The target is a GatB/YqeY domain-containing protein with this sequence: MSLEEKVMTEMKDAMKSKNEAALRSLRAIKAEIIKAKTEPGANGQVTAEGELKLLQKMVKQRRDSLEIFEQQQRTDLANKEKEEISVIEKFLPAQLDPSALKTALETIISQTGAGPADLGKVMGIATKQLAGQADGKAISAMVKSLLNP

The starting design is a 92-residue minibinder: SNVRRFFEIVEEVFENARELYEDEGGPTEEQIKEILEEAYAVFFREFIARRKEELPPGDRERLLREIAEAIEELAGLMEELRREIVREIRRQ

This is the structural model for those sequences.
Amino acid sequence: MSLEEKVMTEMKDAMKSKNEAALRSLRAIKAEIIKAKTEPGANGQVTAEGELKLLQKMVKQRRDSLEIFEQQQRTDLANKEKEEISVIEKFLPAQLDPSALKTALETIISQTGAGPADLGKVMGIATKQLAGQADGKAISAMVKSLLNP
Amino acid sequence: SNVRRFFEIVEEVFENARELYEDEGGPTEEQIKEILEEAYAVFFREFIARRKEELPPGDRERLLREIAEAIEELAGLMEELRREIVREIRRQ
């Protein structure tokens, strides 16, 4: 099911429940999908990778403004940003906590038979398998630790 | 300008929200307030993203100063615009 299809389904539910925060967030996602589809070279389509990138960008923009609204002591606006972040994040893959990240990386190392000299090999595999579920810096730090205890 | 861009965003948010209030001939005063607050947040998301890309890396002090200036520039416009929109809707 595409992001667009998921969003339309959630909009119907949000309309029934009159969930204003969900509606605002879902309209914003729909607008970003339309913009991505109309970009030169897109040919009316958005790839799964493109869907992930637009959602991550939306969250980052809202975290940046949230920080500023808190500095302004505008908790009313800050709370609206928090609500939208919560809704948007539902469309992102679940984030791996440190224990789950360690387990996933240990599995990759075991399956490849990687040793200390194979950092690049493990990083290539981990970055692809864990895309969107963990920060690249966190992956790098953990792989280095696991290969050189 | 910041004021011109803010008004453009207000128009966009109203158009995107029009479905929610068409059946009663226009938005309520509370809906107008909510739309304007949404436009304010949209403006600053866009402003922050654009200025971060345009400024030298790490020039956070300048970014924050420009944000504060934009806040002051828009400070009176929200309430004035709310009143103007309410007045225009009631003219009908």
């Amino acid at each position: 099911m595409s992001l667009e299809e998921k969003v339309m389904t959630e909009m119907k539910d949000a309309m029934k429940s009159k969930n204003e925060a969900a509606l605002r967030s879902l309209r914003a996602i729909k607008a970003e999908i339309i913009k991505a589809k109309t970009e030169p070279g897109a040919n009316g389509q958005v790839t799964a990778e493109g869907e992930l990138k637009l959602l991550q960008k939306m969250v980052k923009q809202r975290r940046d403004s949230l920080e500023i609204f808190e500095q302004q002591q505008r908790t009313d606006l800050a709370n609206k940003e928090k609500e939208e972040i919560s809704v948007i994040e539902k469309f992102l893959p679940a984030q791996l906590d440190p224990s789950a990240l360690k387990t996933a990386l240990e599995t990759i190392i075991s399956q490849t038979g990687a040793g200390p000299a194979d950092l690049g090999k493990v990083m290539g595999i981990a970055t692809k398998q864990l895309a969107g579920q963990a920060d690249g810096k966190a992956i790098s730090a953990m792989v280095k630790s696991l290969l050189n205890p | 300008s910041n004021v011109r861009r803010f008004f453009e965003i207000v128009e966009e948010v109203f158009e995107n929200a029009r479905e929610l209030y068409e059946d009663e001939g226009g938005p309520t005063e509370e809906q107008i307030k909510e739309i304007l607050e949404e436009a304010y947040a949209v403006f600053f998301r866009e402003f922050i993203a654009r200025r971060k890309e345009e400024l030298p890396p790490g020039d956070r002090e300048r970014l924050l100063r420009e944000i504060a200036e934009a806040i002051e520039e828009l400070a009176g416009l929200m309430e004035e615009l709310r009143r103007e929109i309410v007045r225009e809707i009631r003219r009908q």

The site is almost entirely helical. On the target, Ile68, Phe69 and Leu77 offer a nonpolar patch among charged residues such as Arg62, Asp64, Glu67, Arg74, Lys80, Glu81 and Glu84, and the site extends to Glu20, Arg24 and Arg27. The starting binder meets this surface with its second and third helices. All the structures and binding effects here are computational estimates, which only experiments could confirm. Each trial modifies the best design so far, called the reference, and is compared with it.

Trial 1 changes Phe44 to Leu in the binder's second helix, and the variant is predicted to bind more tightly. The phenylalanine has no stable contact with the target, whereas the leucine rests against target Phe69. A branched, flexible side chain may fit this spot more easily than the original ring. Contacts also appear farther away: binder Glu19 forms a salt bridge with target Lys30, and binder Leu20 and Glu34 meet target Met15 and Glu20, respectively. This variant becomes the reference.

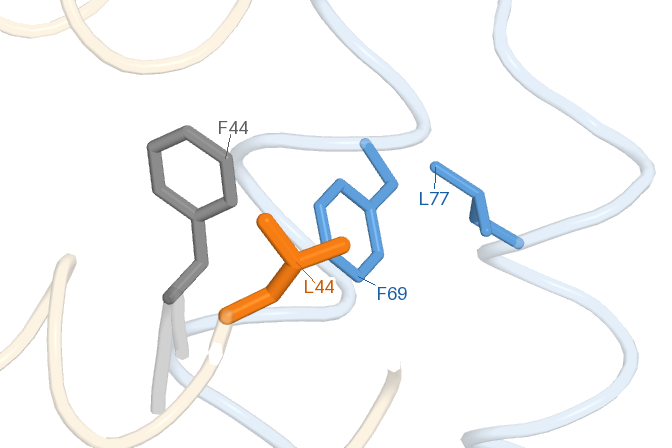
Phe44 to Leu beside target Phe69 and Leu77, with the old side chain in gray, the new one in orange and target residues in blue. The close-ups each come from a single predicted structure, whose polar contacts are dashed; the discussion ignores those that don't recur across predictions.

Trial 2 takes the same binder position from Leu44 to Ala, giving weaker predicted binding. Alanine still touches target Phe69, but a methyl group presumably buries less of that ring than leucine does. The binder's first helix also loses contacts, with Glu19 parting from target Lys30 and Leu20 from target Met15 and Arg27. Leu44 stays.

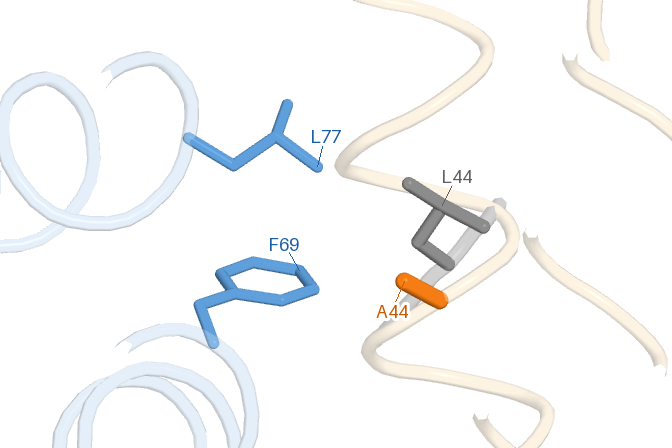
Leu44 to Ala, shown with target Phe69 and Leu77.

In trial 3, Leu63 to Ile in the binder's third helix is predicted to bind more weakly. Leucine only grazes target Ile68, and isoleucine makes no lasting contact at all. The two are the same size, so shape is the likely cause: isoleucine branches next to the backbone, which changes its reach and suits a helix somewhat less well. The reference keeps Leu63.

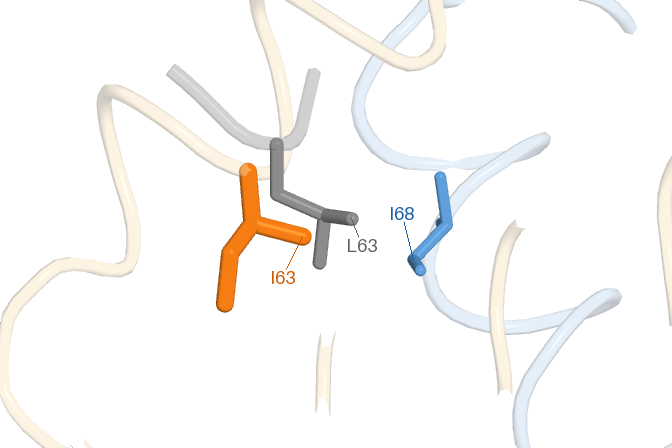
Leu63 to Ile near target Ile68.

Trial 4 substitutes Arg45 to Trp in the binder's second helix, and the design is predicted to bind far more weakly. Arginine forms salt bridges with target Glu81 and Glu84 while lying against target Arg62, despite their shared positive charge. The tryptophan variant cannot be placed reliably on the target, so its contacts are unknown. A bulky, neutral ring cannot replace those ion pairs, which probably accounts for much of the loss. The substitution is dropped.

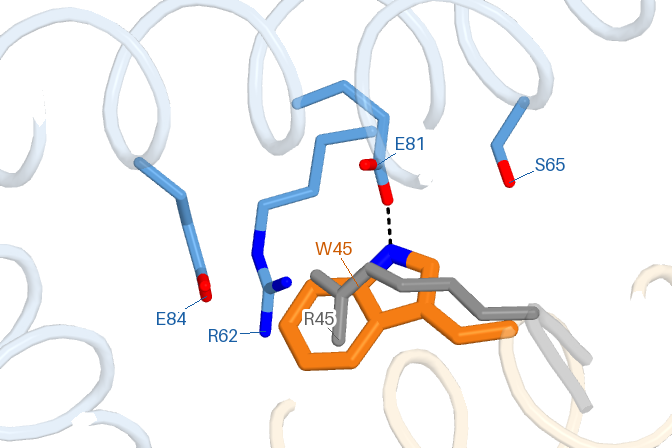
Arg45 to Trp, with target Arg62, Ser65, Glu81 and Glu84.

Trial 5 combines Glu19 to Tyr and Leu20 to Asp in the binder's first helix, leaving predicted binding about the same. Position 19 trades a salt bridge with target Lys30 for contact with target Met15. Position 20 makes the opposite kind of trade, giving up its packing against target Met11, Met15 and Arg27 for a salt bridge with that arginine. Binder Ala17 also reaches target Arg27, while binder Glu34 no longer lies against target Glu20. The changes may offset each other, or neither may matter much. The reference is unchanged.

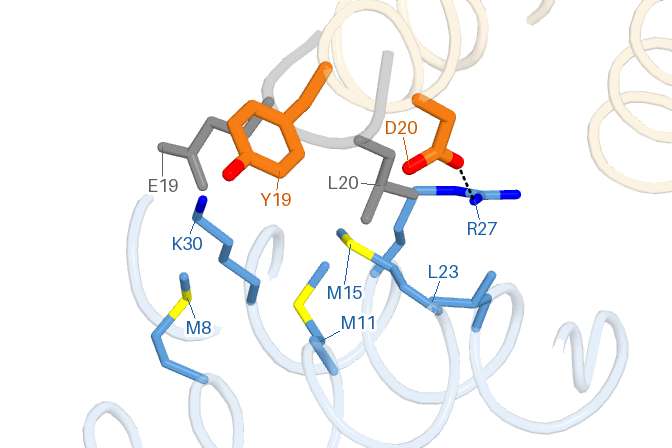
Glu19 to Tyr and Leu20 to Asp, with target residues including Met11, Met15, Arg27 and Lys30.

Trial 6 pairs Leu20 to Pro in the binder's first helix with Leu64 to Pro in its third, and the result is predicted to bind more weakly. Position 20 keeps target Met15 but loses Met11 and Arg27. Position 64 retains its backbone hydrogen bond to target Gln72 but no longer packs against Ile68 or Gln72. The hydrogen bond from binder Arg60 to target Gln71 and the contact from binder Ile71 to target Leu77 also go, although binder Leu63 settles against target Ile68. Proline lacks the amide hydrogen that helices rely on, so distortion may add to the lost packing. Neither substitution can be blamed separately, and neither is kept.

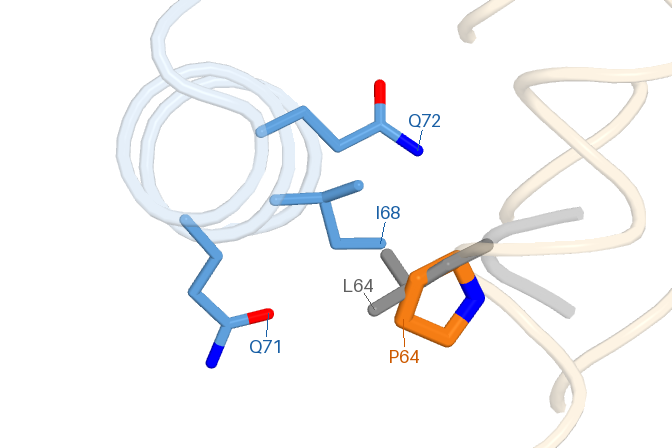
Leu64 to Pro beside target Ile68, Gln71 and Gln72.

Trial 7 makes Ile35 to Leu in the binder's second helix and Ile67 to Val in its third, and this design is predicted to bind more tightly. The direct contacts hardly explain why: position 35 still just brushes target Arg27, and position 67 still sits against target Ile68. Elsewhere, binder Ala17 gains contact with target Arg27 and binder Leu63 with target Ile68, while binder Leu20 leaves Arg27 and binder Glu34 loses its packing with target Glu20 and its salt bridge with target Arg24. A small adjustment of the helices is plausible. Both substitutions enter the reference, with their individual contributions unknown.

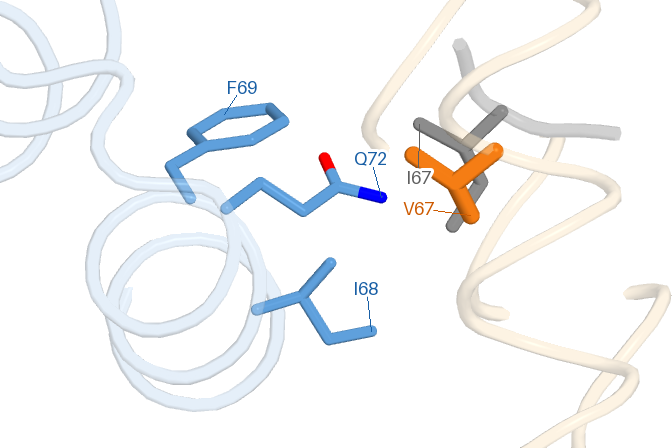
Ile67 to Val, shown with target Ile68, Phe69 and Gln72.

With Ile48 to Leu in its second helix, the binder of trial 8 is predicted to bind more weakly. Isoleucine lies against target Ser65, Ile68 and Phe69. Leucine keeps Ser65 and Ile68 but exchanges Phe69 for Asp64, and binder Leu63 loses its packing with target Ile68. Shifting a nonpolar side chain from an aromatic neighbor toward a charged one is probably a poor exchange. Ile48 is retained.

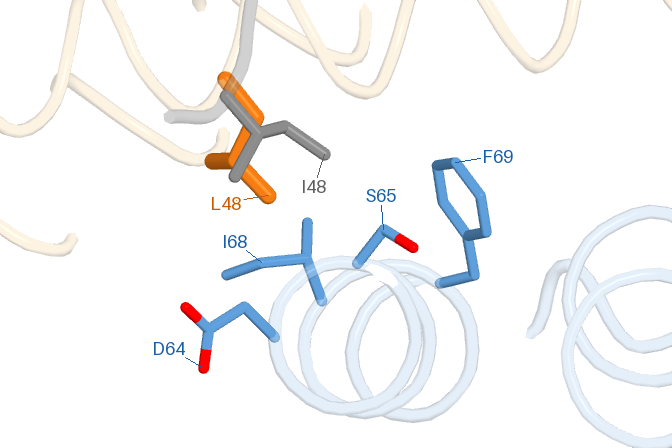
Ile48 to Leu among target Asp64, Ser65, Ile68 and Phe69.

Trial 9 introduces Glu38 to Pro and Arg45 to Gly, both in the binder's second helix, and predicted binding is far weaker. In the reference, Glu38 leans on target Arg24 and pairs with target Arg27, while Arg45 contacts target Gln61 and Arg62 and bridges to Glu81 and Glu84. No trustworthy bound arrangement emerges for the variant. It removes both charged side chains and puts residues that disfavor helices in their place, so lost ion pairs and a less stable helix could both contribute. The pair is discarded.

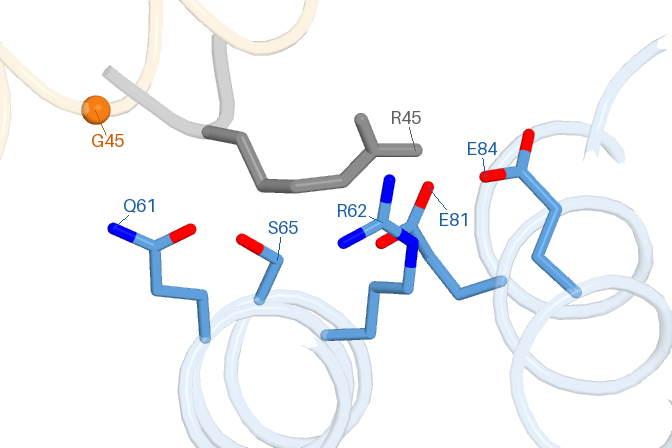
Arg45 to Gly, with the variant laid onto the earlier design's pose beside target Gln61, Arg62, Ser65, Glu81 and Glu84.

Trial 10, Arg60 to Lys in the binder's third helix, is predicted to bind about as tightly as the reference. Lysine preserves the salt bridge with target Glu67 but drops the hydrogen bond to target Gln71. That bond apparently adds little, perhaps because water can satisfy the same groups. The reference keeps arginine.

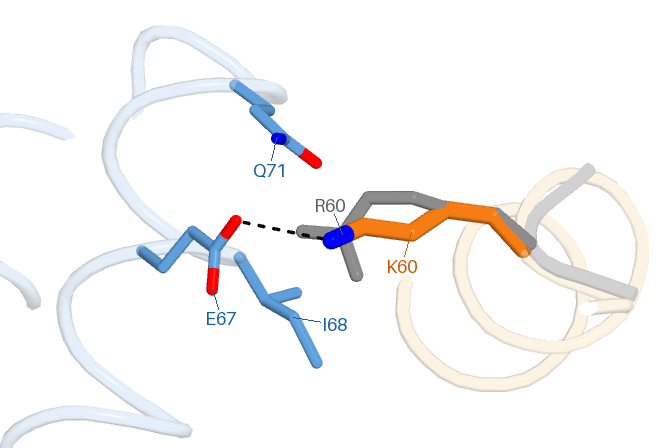
Arg60 to Lys, with target Glu67, Ile68 and Gln71.

In trial 11, Leu44 to Trp and Arg45 to Glu together give a binder that is predicted to bind far more weakly. Tryptophan maintains contact with target Phe69. Glutamate loses the salt bridges to target Glu81 and Glu84 and only skims Gln61, Arg62 and Ser65. Binder Glu34 regains its contacts with target Glu20 and Arg24, and binder Ile71 meets target Arg74, while binder Ala17 leaves target Arg27. Reversing the charge beside the target's glutamates is the likelier problem, in line with trial 4, but tryptophan's share cannot be separated. Neither substitution is carried forward.

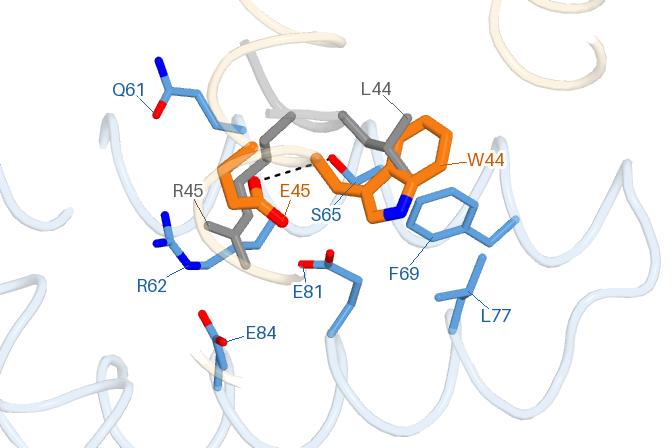
Leu44 to Trp and Arg45 to Glu, with target residues including Arg62, Phe69, Glu81 and Glu84.

Trial 12 changes Tyr40 to Arg in the binder's second helix, and the variant is predicted to bind more tightly. Tyrosine rests on target Leu77, whereas arginine sits near target Arg74, a like charge. Binder Arg60 gains packing against target Glu67, but binder Arg45 loses contact with target Gln61 and binder Ile48 with target Phe69. These contacts do not explain the improvement. They also suggest that losing Phe69 may not be the whole story in trial 8. Arg40 joins the reference.

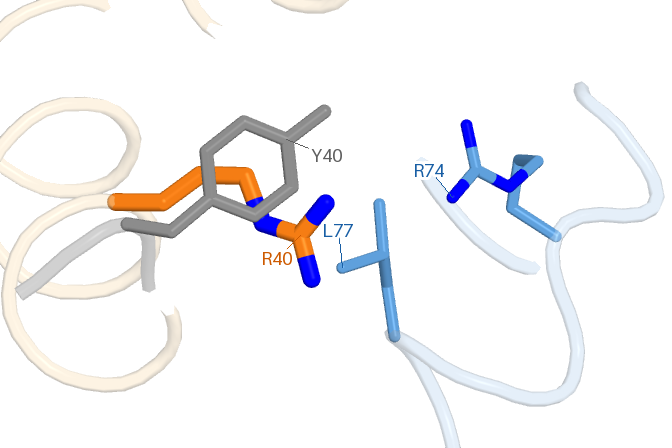
Tyr40 to Arg beside target Arg74 and Leu77.

Trial 13 tests Glu34 to Tyr in the binder's second helix, with essentially no change in predicted binding. Glutamate lies close to the similarly charged target Glu20, and tyrosine packs against that residue instead. Removing a repulsion might seem helpful, but solvent may already screen this one. Glu34 remains.

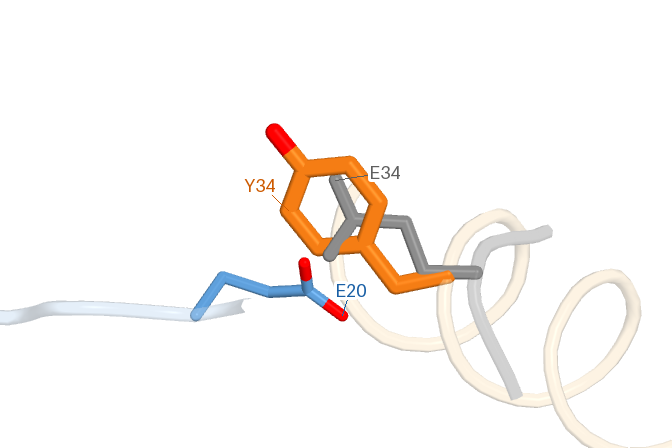
Glu34 to Tyr next to target Glu20.

Phe7 to Lys, in the binder's first helix, leaves predicted binding about level in trial 14. Neither side chain has a persistent contact with the target, which fits the result. The salt bridge between binder Glu37 and target Lys80 disappears at no evident cost, suggesting that it is a minor contributor. The substitution is not adopted.

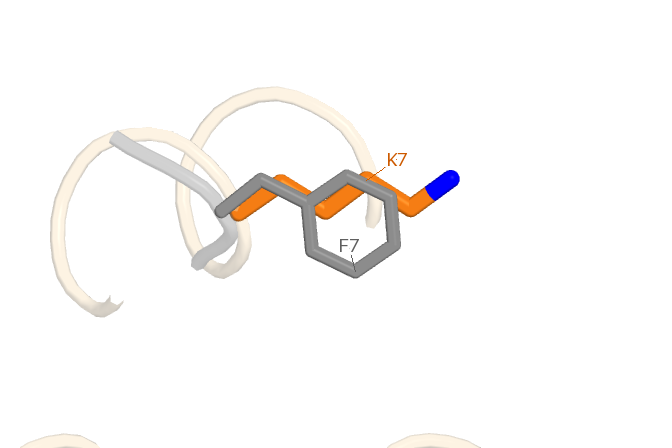
Phe7 to Lys, with no target residue close enough to be drawn.

Trial 15 changes binder Arg60 to Tyr, and the design is predicted to bind about as well as the reference. Arginine's packing and salt bridge with target Glu67 and its hydrogen bond to target Gln71 give way to ring contacts with target Ile68 and Gln71. Binder Arg40 also comes to rest on target Leu77. The new packing may compensate for the polar contacts, so a positive charge seems optional here. The reference stays as it is.

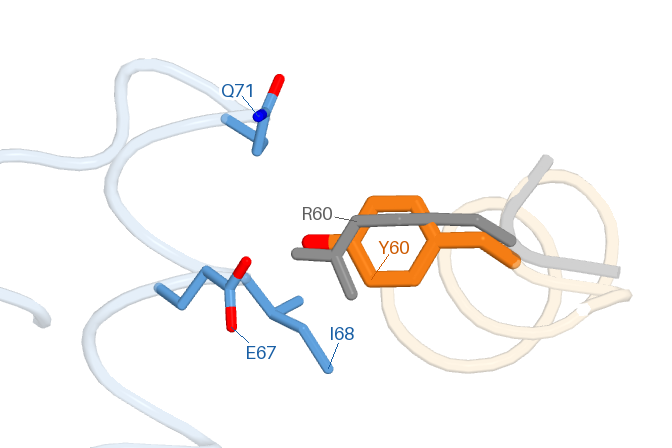
Arg60 to Tyr, shown with target Glu67, Ile68 and Gln71.

In trial 16, Glu19 to Trp in the binder's first helix makes no appreciable difference to predicted binding. In this reference the glutamate is only in marginal contact with target Lys30, while tryptophan spreads across target Met11, Met15 and Arg27. Binder Glu34 and Arg40 also gain packing with target Glu20 and Leu77, respectively. The contacts do not reveal why the added packing brings no benefit, and Glu19 is kept.

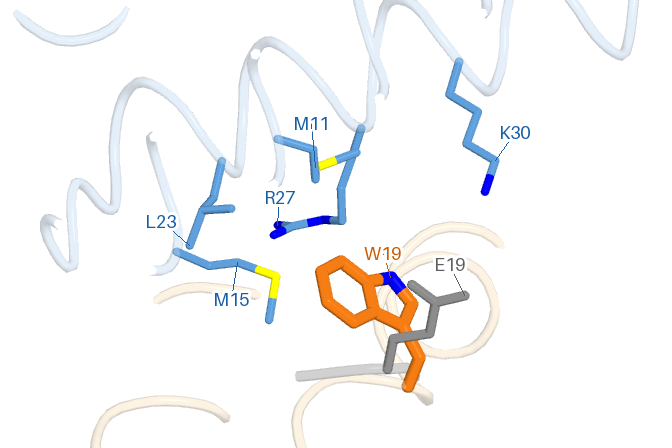
Glu19 to Trp, with target Met11, Met15, Leu23, Arg27 and Lys30.

The best design overall is the one from trial 12, carrying Ile35 to Leu, Tyr40 to Arg, Phe44 to Leu and Ile67 to Val. It is predicted to bind far more tightly than the start, and its interface is modelled with confidence.

Its sequence is: SNVRRFFEIVEEVFENARELYEDEGGPTEEQIKELLEEARAVFLREFIARRKEELPPGDRERLLREVAEAIEELAGLMEELRREIVREIRRQ

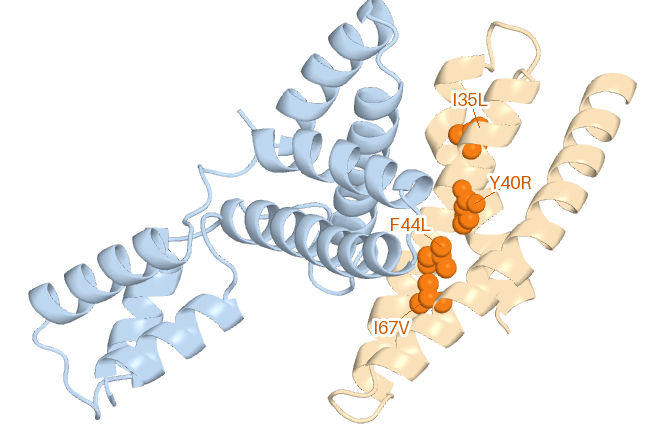
The whole final complex, with the target in pale blue, the binder in pale orange and the side chains that differ from the start as orange spheres.

For this target, the predictions favor a binder whose second helix places a positive charge next to well-fitted aliphatic side chains. The clearest preference is for Arg45, facing target Glu81 and Glu84, since every variant that replaces it is predicted to bind far more weakly. Beside it, binder position 44 favors leucine over phenylalanine or alanine against target Phe69, and position 48 favors isoleucine over leucine against target Ser65 and Ile68. On the binder's third helix, Leu63, Leu64 and Val67 gather around target Ile68, while Ile71 covers target Leu77. Binder Val67 is supported only together with Leu35, and binder Arg40 is favored over tyrosine without a clear structural reason.

The predictions are more permissive at binder position 60, which accepts arginine, lysine or tyrosine, and the substitutions tried at 7, 19 and 34 bring no net change. They argue against removing or reversing the charge at 45, against the proline-containing combinations tried in the interface helices, and against treating leucine and isoleucine as interchangeable around target Ile68.